# Minibinder variants against a bacterial nucleotidyltransferase

Target, a nucleotidyltransferase from Bacteria (possibly one domain of it): MDRFSSSPASSSVHHPTPFGNPHAIDPHWLARIDAELSAIELREQVRILYAVESGSRAWGFPSQDSDYDVRFLYVRPRDWYLSIRVESQRDVIECPLDDLLDCNGWDLRKALQLFAKANPSLTEWLQSPIVYRDCEGLADRLRGLQSEFFSPVAALAHYLSMARGNFRTFLQGPTVKLKKYFYVLRPVLAARWLEQGRGIVPMPFAELLTVLPDDAPLRADIESLLAKKLASEELDSGPRIDSIHEFLTRELERLSPNSVSHHGPQGSMETLDALFRDYLKNR

Starting design, an 86-residue minibinder: MSEEDKEFLRKVVRILREKAKRDGDEDLYEALDEGFVEADDLEDLIILFYQYVGDPNDEEAREILRRLREIAKEYVGDFDFDFDFD

Predicted structure:
């Protein structure tokens, strides 16, 4: 009885998503990204501890030719940090070496300073569904600390600023670039996630759809637009989509930082220092 | 909002954009636009400034945050996010 045992018949009651796997990465690109990360390690003399996708592929609405937005955390040898000039040293690696491949990395010291301030970009990277490297347990340790350093009001302010800025920049005319709806929808749904007290915002757009209001025309229009995006259709300019536009307008007027818990990050810098020293003990 | 306050808010946005660029934070960089600073953005700008630029040992950052709070009090009233700067 070798290969007839699989039977997921009970899952067929559930409507399958029409989108497929928007987070799938071509094996050729996986190999190329891994090779580039290794080249960075040799060239910069660093250890890359964590590397993820941070752009539309991680959000779940890529086009066929979307960039690979690789973001990574790296650490240098201990003596590099034991320097009277450490604060003047460059703590970012920027390596945009290919038209589609955009690699940027943060030094661990910088990353921990930003983690202590509840930095939203780092918080999203820790939630990425696409992980290119995961070494020495760093990401799991940071995720275990997020409740101590998470600030709902800081996260909400970030997403509202992003949503309002993108709305004002891209969605003001009677004709709009339809793909730009995602760049306003995503932060608005993240803001609703926070308002509902659900905690750390997931990166995948599909998970954020669970916070949509009970509005079937709105959901249908969003899902139709997403299906077109994922089918590699070019989302050119077109007239506003009234259901989506009205929703975004209402939410951006309604949502406020006062809707969530108002504490800042409460975790200890000494906890982060101890974590930092652990990664320096091995070189 | 006065033109002096608008120009100060543009300076704050410029500082945040420069920080986002240095940090490689493309989402924040693209979202910030000096030409669209309005009173509705004040609470968000205060929180973003604290989050990205704030440093209790940086006297200039502390003065900018203090002035942001003064402007917000005039145009939005009570703002009840508690920062560790003061």
């Amino acid at each position: 009885m070798d290969r007839f045992s699989s039977s997921p018949a009970s899952s067929s009651v559930h409507h399958p998503t029409p989108f497929g796997n928007p987070h799938a990465i071509d094996p050729h690109w996986l190999a190329r990204i891994d090779a580039e990360l290794s080249a960075i390690e040799l060239r910069e003399q660093v250890r890359i501890l964590y590397a993820v996708e941070s752009g539309s592929r991680a959000w779940g609405f890529p086009s066929q030719d979307s960039d690979y937005d690789v973001r990574f955390l790296y650490v240098r040898p201990r003596d590099w940090y034991l320097s009277i000039r450490v604060e003047s040293q460059r703590d970012v690696i920027e390596c945009p070496l290919d038209d589609l491949l955009d690699c940027n990395g943060w030094d661990l010291r910088k990353a921990l300073q930003l983690f202590a301030k509840a930095n939203p970009s780092l918080t999203e990277w820790l939630q990425s569904p696409i992980v290119y490297r995961d070494c020495e347990g760093l990401a799991d340790r940071l995720r275990g600390l997020q409740s101590e350093f998470f600030s709902p009001v800081a996260a909400l302010a970030h997403y509202l600023s992003m949503a309002r800025g993108n709305f004002r920049t891209f969605l003001q005319g009677p004709t709009v670039k339809l793909k730009k709806y995602f760049y306003v929808l995503r932060p608005v749904l993240a803001a609703r996630w926070l308002e509902q007290g659900r905690g750390i915002v997931p990166m995948p757009f599909a998970e954020l759809l669970t916070v949509l209001p009970d509005d079937a025309p709105l959901r249908a229009d969003i899902e139709s637009l997403l299906a077109k995006k994922l089918a590699s259709e070019e989302l050119d300019s077109g007239p506003r989509i009234d259901s989506i536009h009205e929703f975004l307008t209402r939410e951006l007027e309604r949502l406020s930082p006062n809707s969530v818990s108002h504490h800042g990050p409460q975790g200890s810098m000494e906890t982060l220092d101890a974590l930092f020293r652990d990664y320096l003990k091995n070189r | 909002m006065s033109e002096e306050d608008k120009e100060f808010l543009r300076k704050v946005v410029r500082i945040l954009r420069e920080k986002a660029k240095r940090d490689g934070d493309e989402d924040l960089y693209e979202a910030l636009d000096e030409g669209f600073v309005e009173a509705d953005d004040l609470e968000d700008l205060i929180i973003l400034f604290y989050q990205y630029v704030g440093d209790p040992n940086d006297e200039e950052a502390r003065e900018i945050l203090r002035r942001l709070r003064e402007i917000a009090k005039e145009y939005v009233g009570d703002f009840d996010f508690d920062f560790d700067f003061d």

The target site was built mostly from helices and mixed two kinds of surface. One was nonpolar, with Trp59, Val153, Ala154, Ala157, Met162 and Pro257. The other was strongly basic, with Arg71, Lys110, Lys117, Arg164, Arg168 and Arg186, though the acidic Glu124 lay among these groups.

The starting binder met the site largely through its second and third helices. Its acidic residues faced the basic patches: Asp23 paired with the target's Lys110, Glu26 with Arg71, Asp27 with Arg186, Asp41 with Arg168 and Asp44 with Arg164. Its nonpolar side chains covered the rest, with Ala31 against Met162, Ile47 against Ala154, Ala157 and Pro257, and Leu48 against His158. Near the C-terminus, Phe81 rested on Val153 and His262.

No binding was measured for any of these designs; the structures and the effects alike came out of a structure prediction model.

## 1. E43K + D44N

With E43K + D44N engineered into the binder, the target was predicted to find it a tighter partner. Both positions are on the third helix. Glu43 had packed against the target's Pro257, and Lys43 kept only a light touch on Pro257 and Asn258. Asp44 had formed a salt bridge with the target's Arg164; Asn44, which has no charge, gave that up and packed on Ala157 instead. The binder's Phe36 also gained contact with Ser161. A lost salt bridge and a thinner contact do not explain a predicted gain, and the two substitutions were not separated, so neither can be credited alone. The pair became the running best.

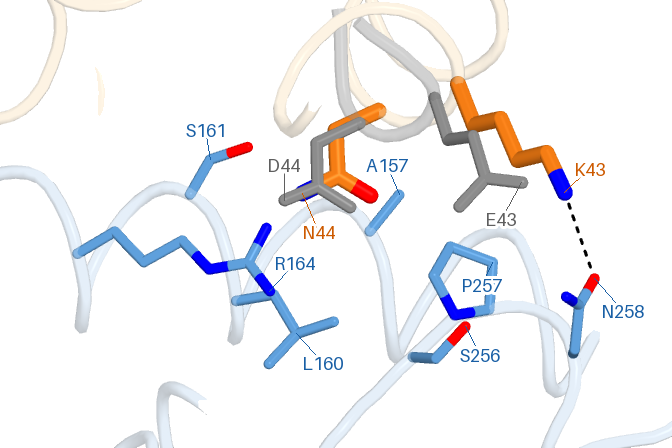
Close-up of E43K + D44N, with the old side chains in gray, the new ones in orange and the target's residues, including Ala157, Arg164 and Pro257, in blue. Each close-up shows one of several predicted models, with close polar atoms joined by dashes; only those that persist from model to model count as bonds in the text.

## 2. L48A

Introducing L48A into the running best gave a predicted decline in binding. Leu48, on the third helix, had lightly touched the target's Ala157, His158 and Ser161. Ala48 was left with no steady contact to the target. Elsewhere, the binder's Glu26 came close to the target's Asp69, a like charge, and the backbone hydrogen bond from Asp80 to His262 disappeared. The likeliest reason is size: alanine is probably too short to cover the nonpolar surface that leucine reached. The variant was dropped and Leu48 stayed.

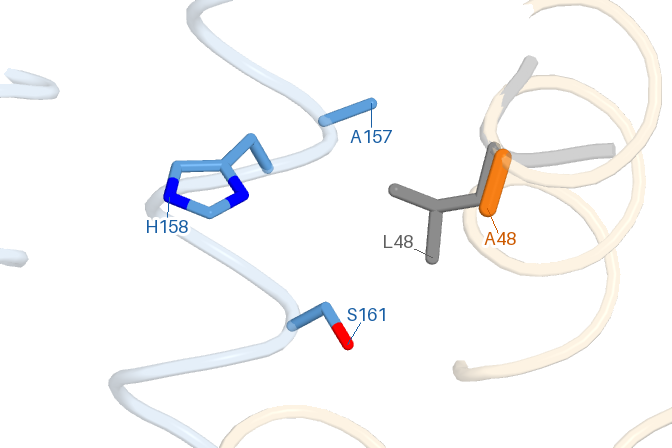
Close-up of L48A with the target's Ala157, His158 and Ser161.

## 3. D27E + D40I + D82K

Swapping in D27E + D40I + D82K left the binder a stronger predicted binder of the target. On the second helix, Glu27 did what Asp27 had done, packing on the target's Trp59 and Met162 and pairing with Arg186, though it also sat near the like-charged Glu124. On the third helix, Asp40 had lightly touched Arg164, and Ile40 had no steady contact. In the C-terminal loop, Asp82 had shared backbone hydrogen bonds with His262 and Gly264 and packed on His263, whereas Lys82 only grazed His262.

Nearby, Asp80 gained a hydrogen bond to His262 and Phe81 packed on Gly264. Against that, Asp41 lost its salt bridge with Arg168, Phe36 its contact with Ser161, and Gln51 its hydrogen bond to the backbone of Ala118. This mixed picture does not account for the predicted gain, and the three substitutions were only tried together. All three were carried forward in the new running best.

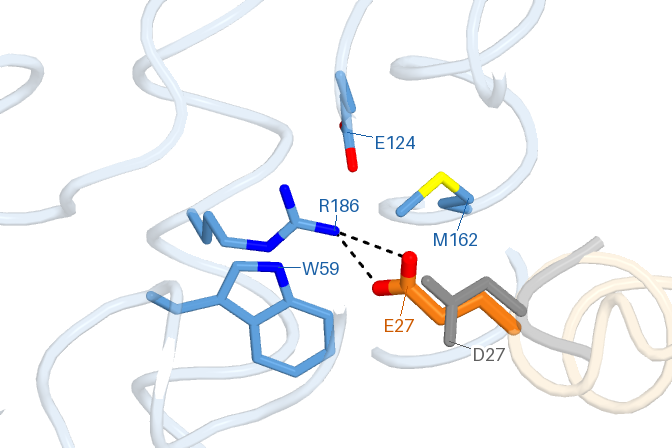
Close-up of D27E with the target's Trp59, Glu124, Met162 and Arg186.

## 4. R22K

With R22K engineered into the binder, the target was predicted to find it an unchanged partner. Arg22, at the end of the first helix, had formed a salt bridge with the target's Asp91 while sitting near the like-charged Arg90. Lys22 showed neither contact, and its backbone instead made a hydrogen bond to Lys110. Leu48 also packed on Ala157. Both side chains are long and positively charged, which may be why the exchange cost nothing in the prediction. The running best kept Arg22.

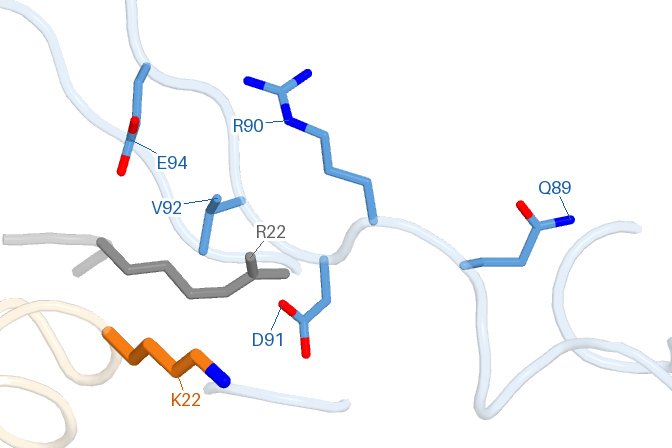
Close-up of R22K with target residues including Arg90 and Asp91.

## 5. Q51N

Introducing Q51N gave a predicted improvement in binding. Gln51, on the third helix, had packed on the target's Pro120 and Ala154. Asn51 kept Ala154, let go of Pro120, and used its side chain to hydrogen-bond to the backbone of Lys117. Other contacts shifted too: the binder's Lys19 was no longer crowded by the like-charged Lys110, but Ile47 lost its packing on Ala154 and Asp80 its hydrogen bond to His262. Asparagine carries the same amide on a shorter chain, and that length probably suited the Lys117 backbone better. Asn51 entered the running best.

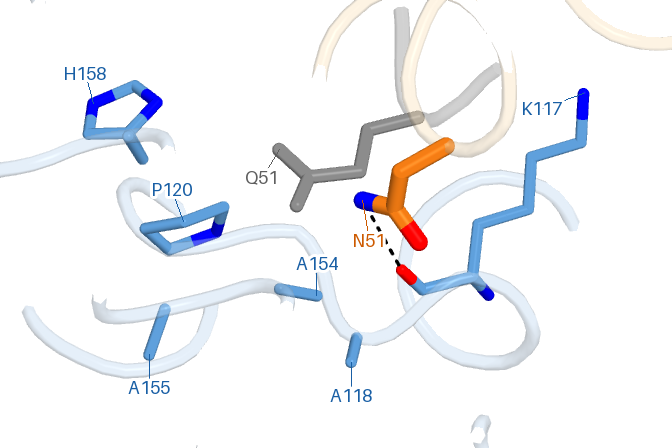
Close-up of Q51N with target residues including Lys117, Pro120 and Ala154.

## 6. I47V

Swapping in I47V left the binder an equally good predicted binder of the target. Ile47 sat in the middle of the third helix and packed on the target's Val153, Ala157 and Pro257. Val47 packed on the same three residues. Phe36 gained contact with Arg164, and Lys43 packed more firmly on Pro257. Valine is only slightly smaller and just as nonpolar, so this surface probably accepts either. Ile47 was retained in the running best.

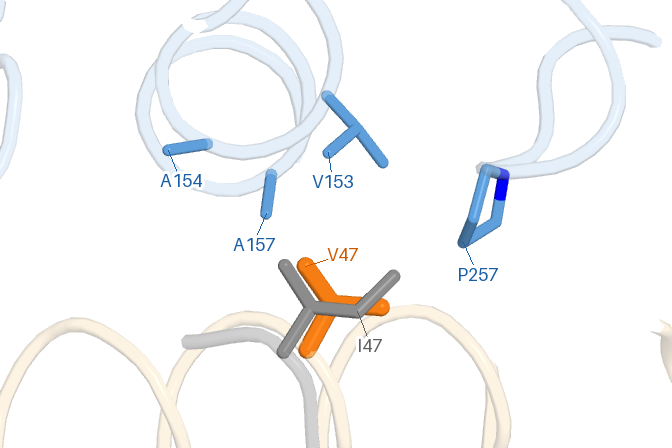
Close-up of I47V with the target's Val153, Ala154, Ala157 and Pro257.

## 7. L28F

With L28F engineered into the binder, the target was predicted to find it a far looser partner. Leu28, on the second helix, had packed on the target's His158, and Phe28 still did. The one recorded loss was at a neighboring position, where Asn44 gave up its hydrogen bond to Ser161. That seems small beside so large a predicted drop. The bulk of the aromatic ring may have been too much for this spot, but the contacts do not prove it. The running best was unchanged.

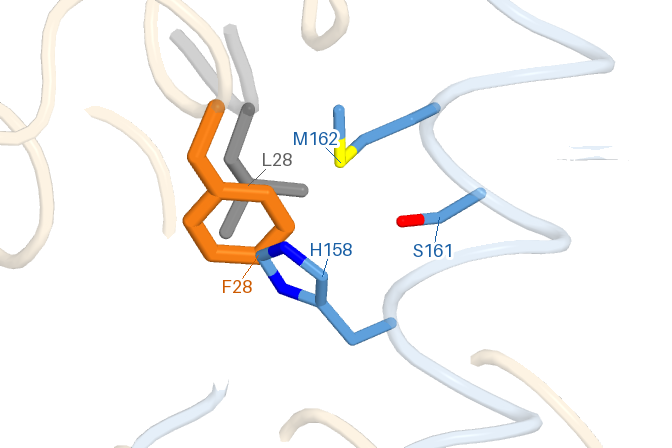
Close-up of L28F with the target's His158, Ser161 and Met162.

## 8. L48R

Introducing L48R gave a large predicted decline in binding. As before, Leu48 made light contact with the target's Ala157, His158 and Ser161. For Arg48 the model could not settle on a position, so no contact can be assigned to it with any trust. A long, charged side chain is probably a poor match for a place where a compact nonpolar one had been resting, and the target's Arg164 is in the same region. Leu48 stayed in the running best.

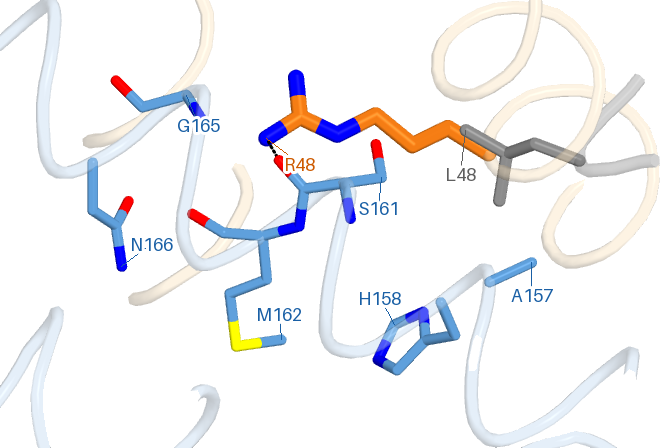
Close-up of L48R with target residues including Ala157, His158 and Ser161.

## 9. F36L

Swapping in F36L left the binder an equally good predicted binder of the target. Phe36 lay in the loop between the second and third helices and packed on the target's Arg168. Leu36 packed on the same residue, and no other contact changed. Leucine's nonpolar bulk was apparently enough here without an aromatic ring. The running best kept Phe36.

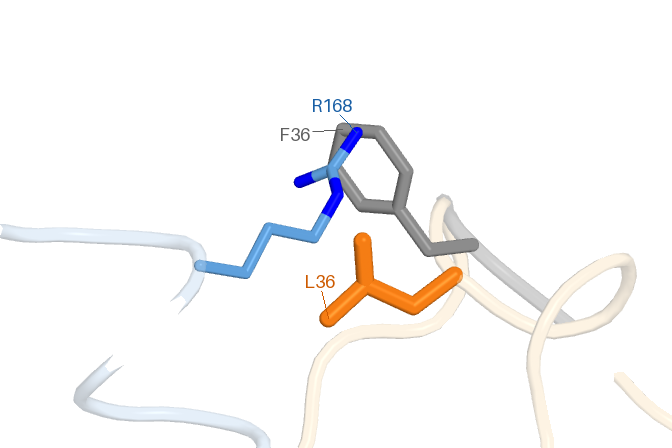
Close-up of F36L with the target's Arg168.

## 10. F36V

With F36V engineered into the binder, the target was predicted to find it an unchanged partner. The smaller Val36 also packed on Arg168, as Phe36 had, and the backbone of Asp80 regained a hydrogen bond to His262. The position seems to ask for a nonpolar side chain without being strict about its size. Phe36 again remained in the running best.

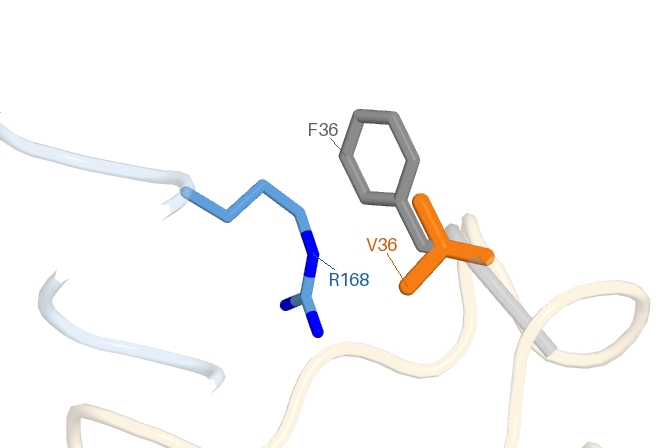
Close-up of F36V with the target's Arg168.

## 11. D23Q

Introducing D23Q gave a predicted decline in binding. Asp23, near the end of the first helix, had paired with the target's Lys110, made a backbone hydrogen bond to Trp106 and packed on Leu114. Gln23 kept only the packing on Leu114. Farther away, Asp41 lost a salt bridge with Arg164 and Phe81 its contact with His262. Glutamine is neutral and cannot replace a charge pair with lysine, which probably contributed to the loss. Asp23 was kept.

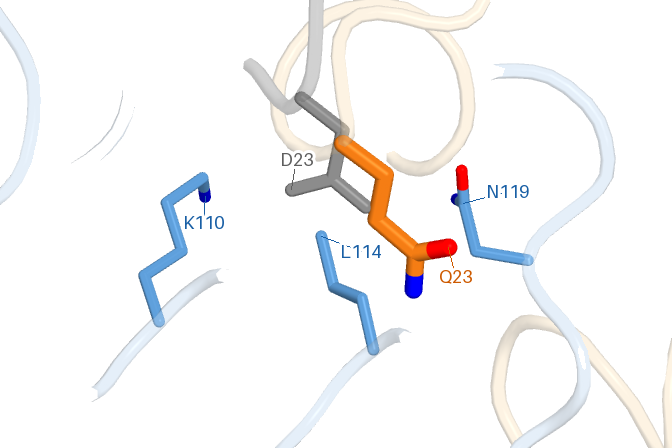
Close-up of D23Q with the target's Lys110, Leu114 and Asn119.

## 12. E26K

Swapping in E26K left the binder a weaker predicted binder of the target. Glu26, at the start of the second helix, had formed a salt bridge with the target's Arg71 while lying near the like-charged Asp102. Lys26 reversed the charge and formed salt bridges with Asp67 and Asp69 instead. On paper that looks like a fair trade, so the contacts do not explain the predicted loss. Glu26 stayed in the running best.

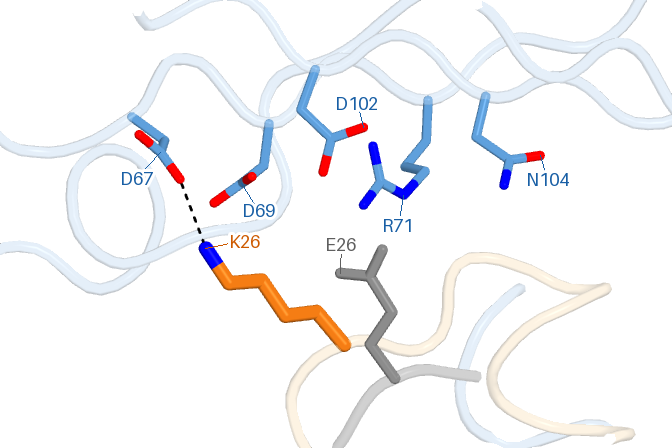
Close-up of E26K with target residues including Asp67, Asp69, Arg71 and Asp102.

## 13. N44Q

With N44Q engineered into the binder, the target was predicted to find it a far looser partner. Asn44, on the third helix, had packed on the target's Ala157 and hydrogen-bonded to both that residue's backbone and Ser161. Gln44 kept the packing and the Ser161 bond, and added contact with Leu160 and a hydrogen bond to Arg164, but it lost the bond to the Ala157 backbone. The longer side chain probably fit less well against the helix, though the contact count alone would not have suggested so large a drop. Asn44 was kept.

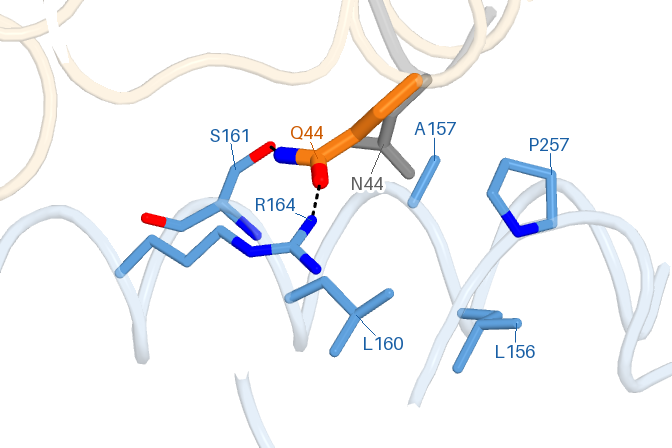
Close-up of N44Q with target residues including Ala157, Leu160, Ser161 and Arg164.

## 14. Y52R

Introducing Y52R gave a predicted improvement in binding. Tyr52, near the end of the third helix, had only skimmed the target's Lys117 and Asn119. Arg52 packed on Pro120 instead. Its charge is no obvious advantage so close to Lys117, so the gain more likely came from the long, flexible chain finding a firmer contact. Arg52 joined the running best.

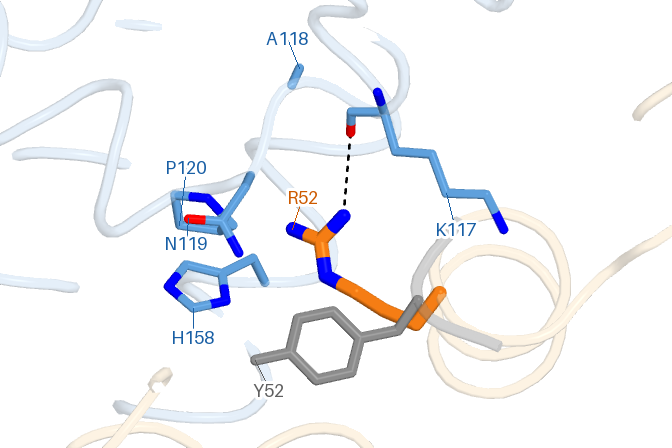
Close-up of Y52R with target residues including Lys117, Asn119 and Pro120.

## 15. A20L + A39P

Swapping in A20L + A39P left the binder a stronger predicted binder of the target. Position 20, on the first helix, had no steady target contact before or after. Ala39, at the start of the third helix, had packed on the target's Arg164, and Pro39 touched nothing.

The changes appeared around them. Leu28 packed on Ser161, Phe36 on Arg168, and the backbone of Ile40 hydrogen-bonded to Arg164. In exchange, Asp33 lost a salt bridge with Arg168 and a hydrogen bond to Thr169, and Gly35 lost a backbone hydrogen bond to Arg168. Proline is rigid and may have steadied the start of the helix, but the contacts do not settle this, and the two substitutions were not tested apart. Both were carried forward.

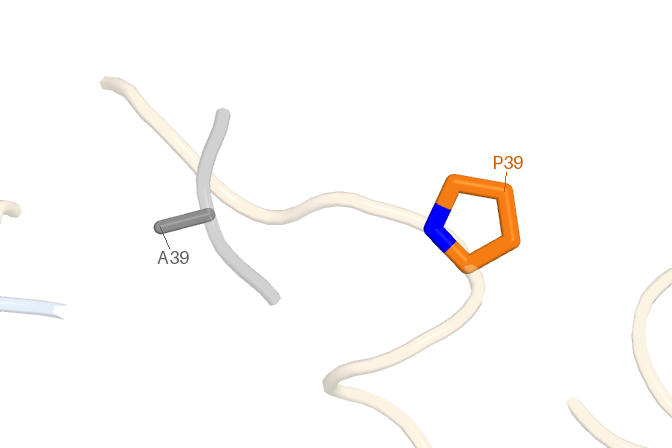
Close-up of A39P, with the old binder laid onto the new pose; no target residue is close enough to be drawn.

## The best design

The last running best was also the best overall, and was predicted to bind far better than the starting design. It combined E43K + D44N + D27E + D40I + D82K + Q51N + Y52R + A20L + A39P.

Final design: MSEEDKEFLRKVVRILREKLKRDGDEELYEALDEGFVEPIDLKNLIILFYNRVGDPNDEEAREILRRLREIAKEYVGDFDFKFDFD

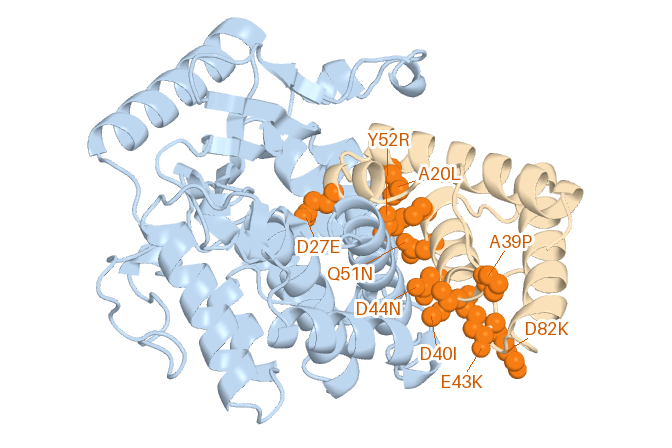
The whole final complex, with the target in pale blue, the binder in pale orange and the side chains that differ from the start as orange spheres.

## What this target wants from a binder

The predictions favored a third helix with a nonpolar face against the target's Ala157, His158 and Pro257. Position 47 accepted isoleucine or valine. Position 48 favored leucine, with alanine apparently too small and arginine much worse. On the second helix, position 28 also favored leucine over the bulkier phenylalanine. Position 36 needed only something nonpolar to rest on Arg168.

Polar side chains had to match in length. Asparagine was favored over glutamine at both 44 and 51, where it could reach the target's backbone. Its advantage over aspartate at 44 is less certain, because that change came together with E43K. At 52, a long arginine was favored over tyrosine.

Acidic residues suited the basic patches. Aspartate was favored over glutamine at 23, although in the final model it packed on Leu114 and no longer paired with Lys110. Glutamate was favored over lysine at 26, for reasons the contacts left open. At 27, both aspartate and glutamate paired with Arg186, and at 41 an aspartate, never varied, faced Arg168. Position 22 took either arginine or lysine.

What the predictions advise against is extra bulk at 28, a charge or a cut-back side chain at 48, a longer amide at 44, and loss of the acid at 23 or 26. The benefits seen with changes at 20, 39, 40, 43 and 82 belong to groups of substitutions, and would need separate variants before any one of them could be taken as a rule.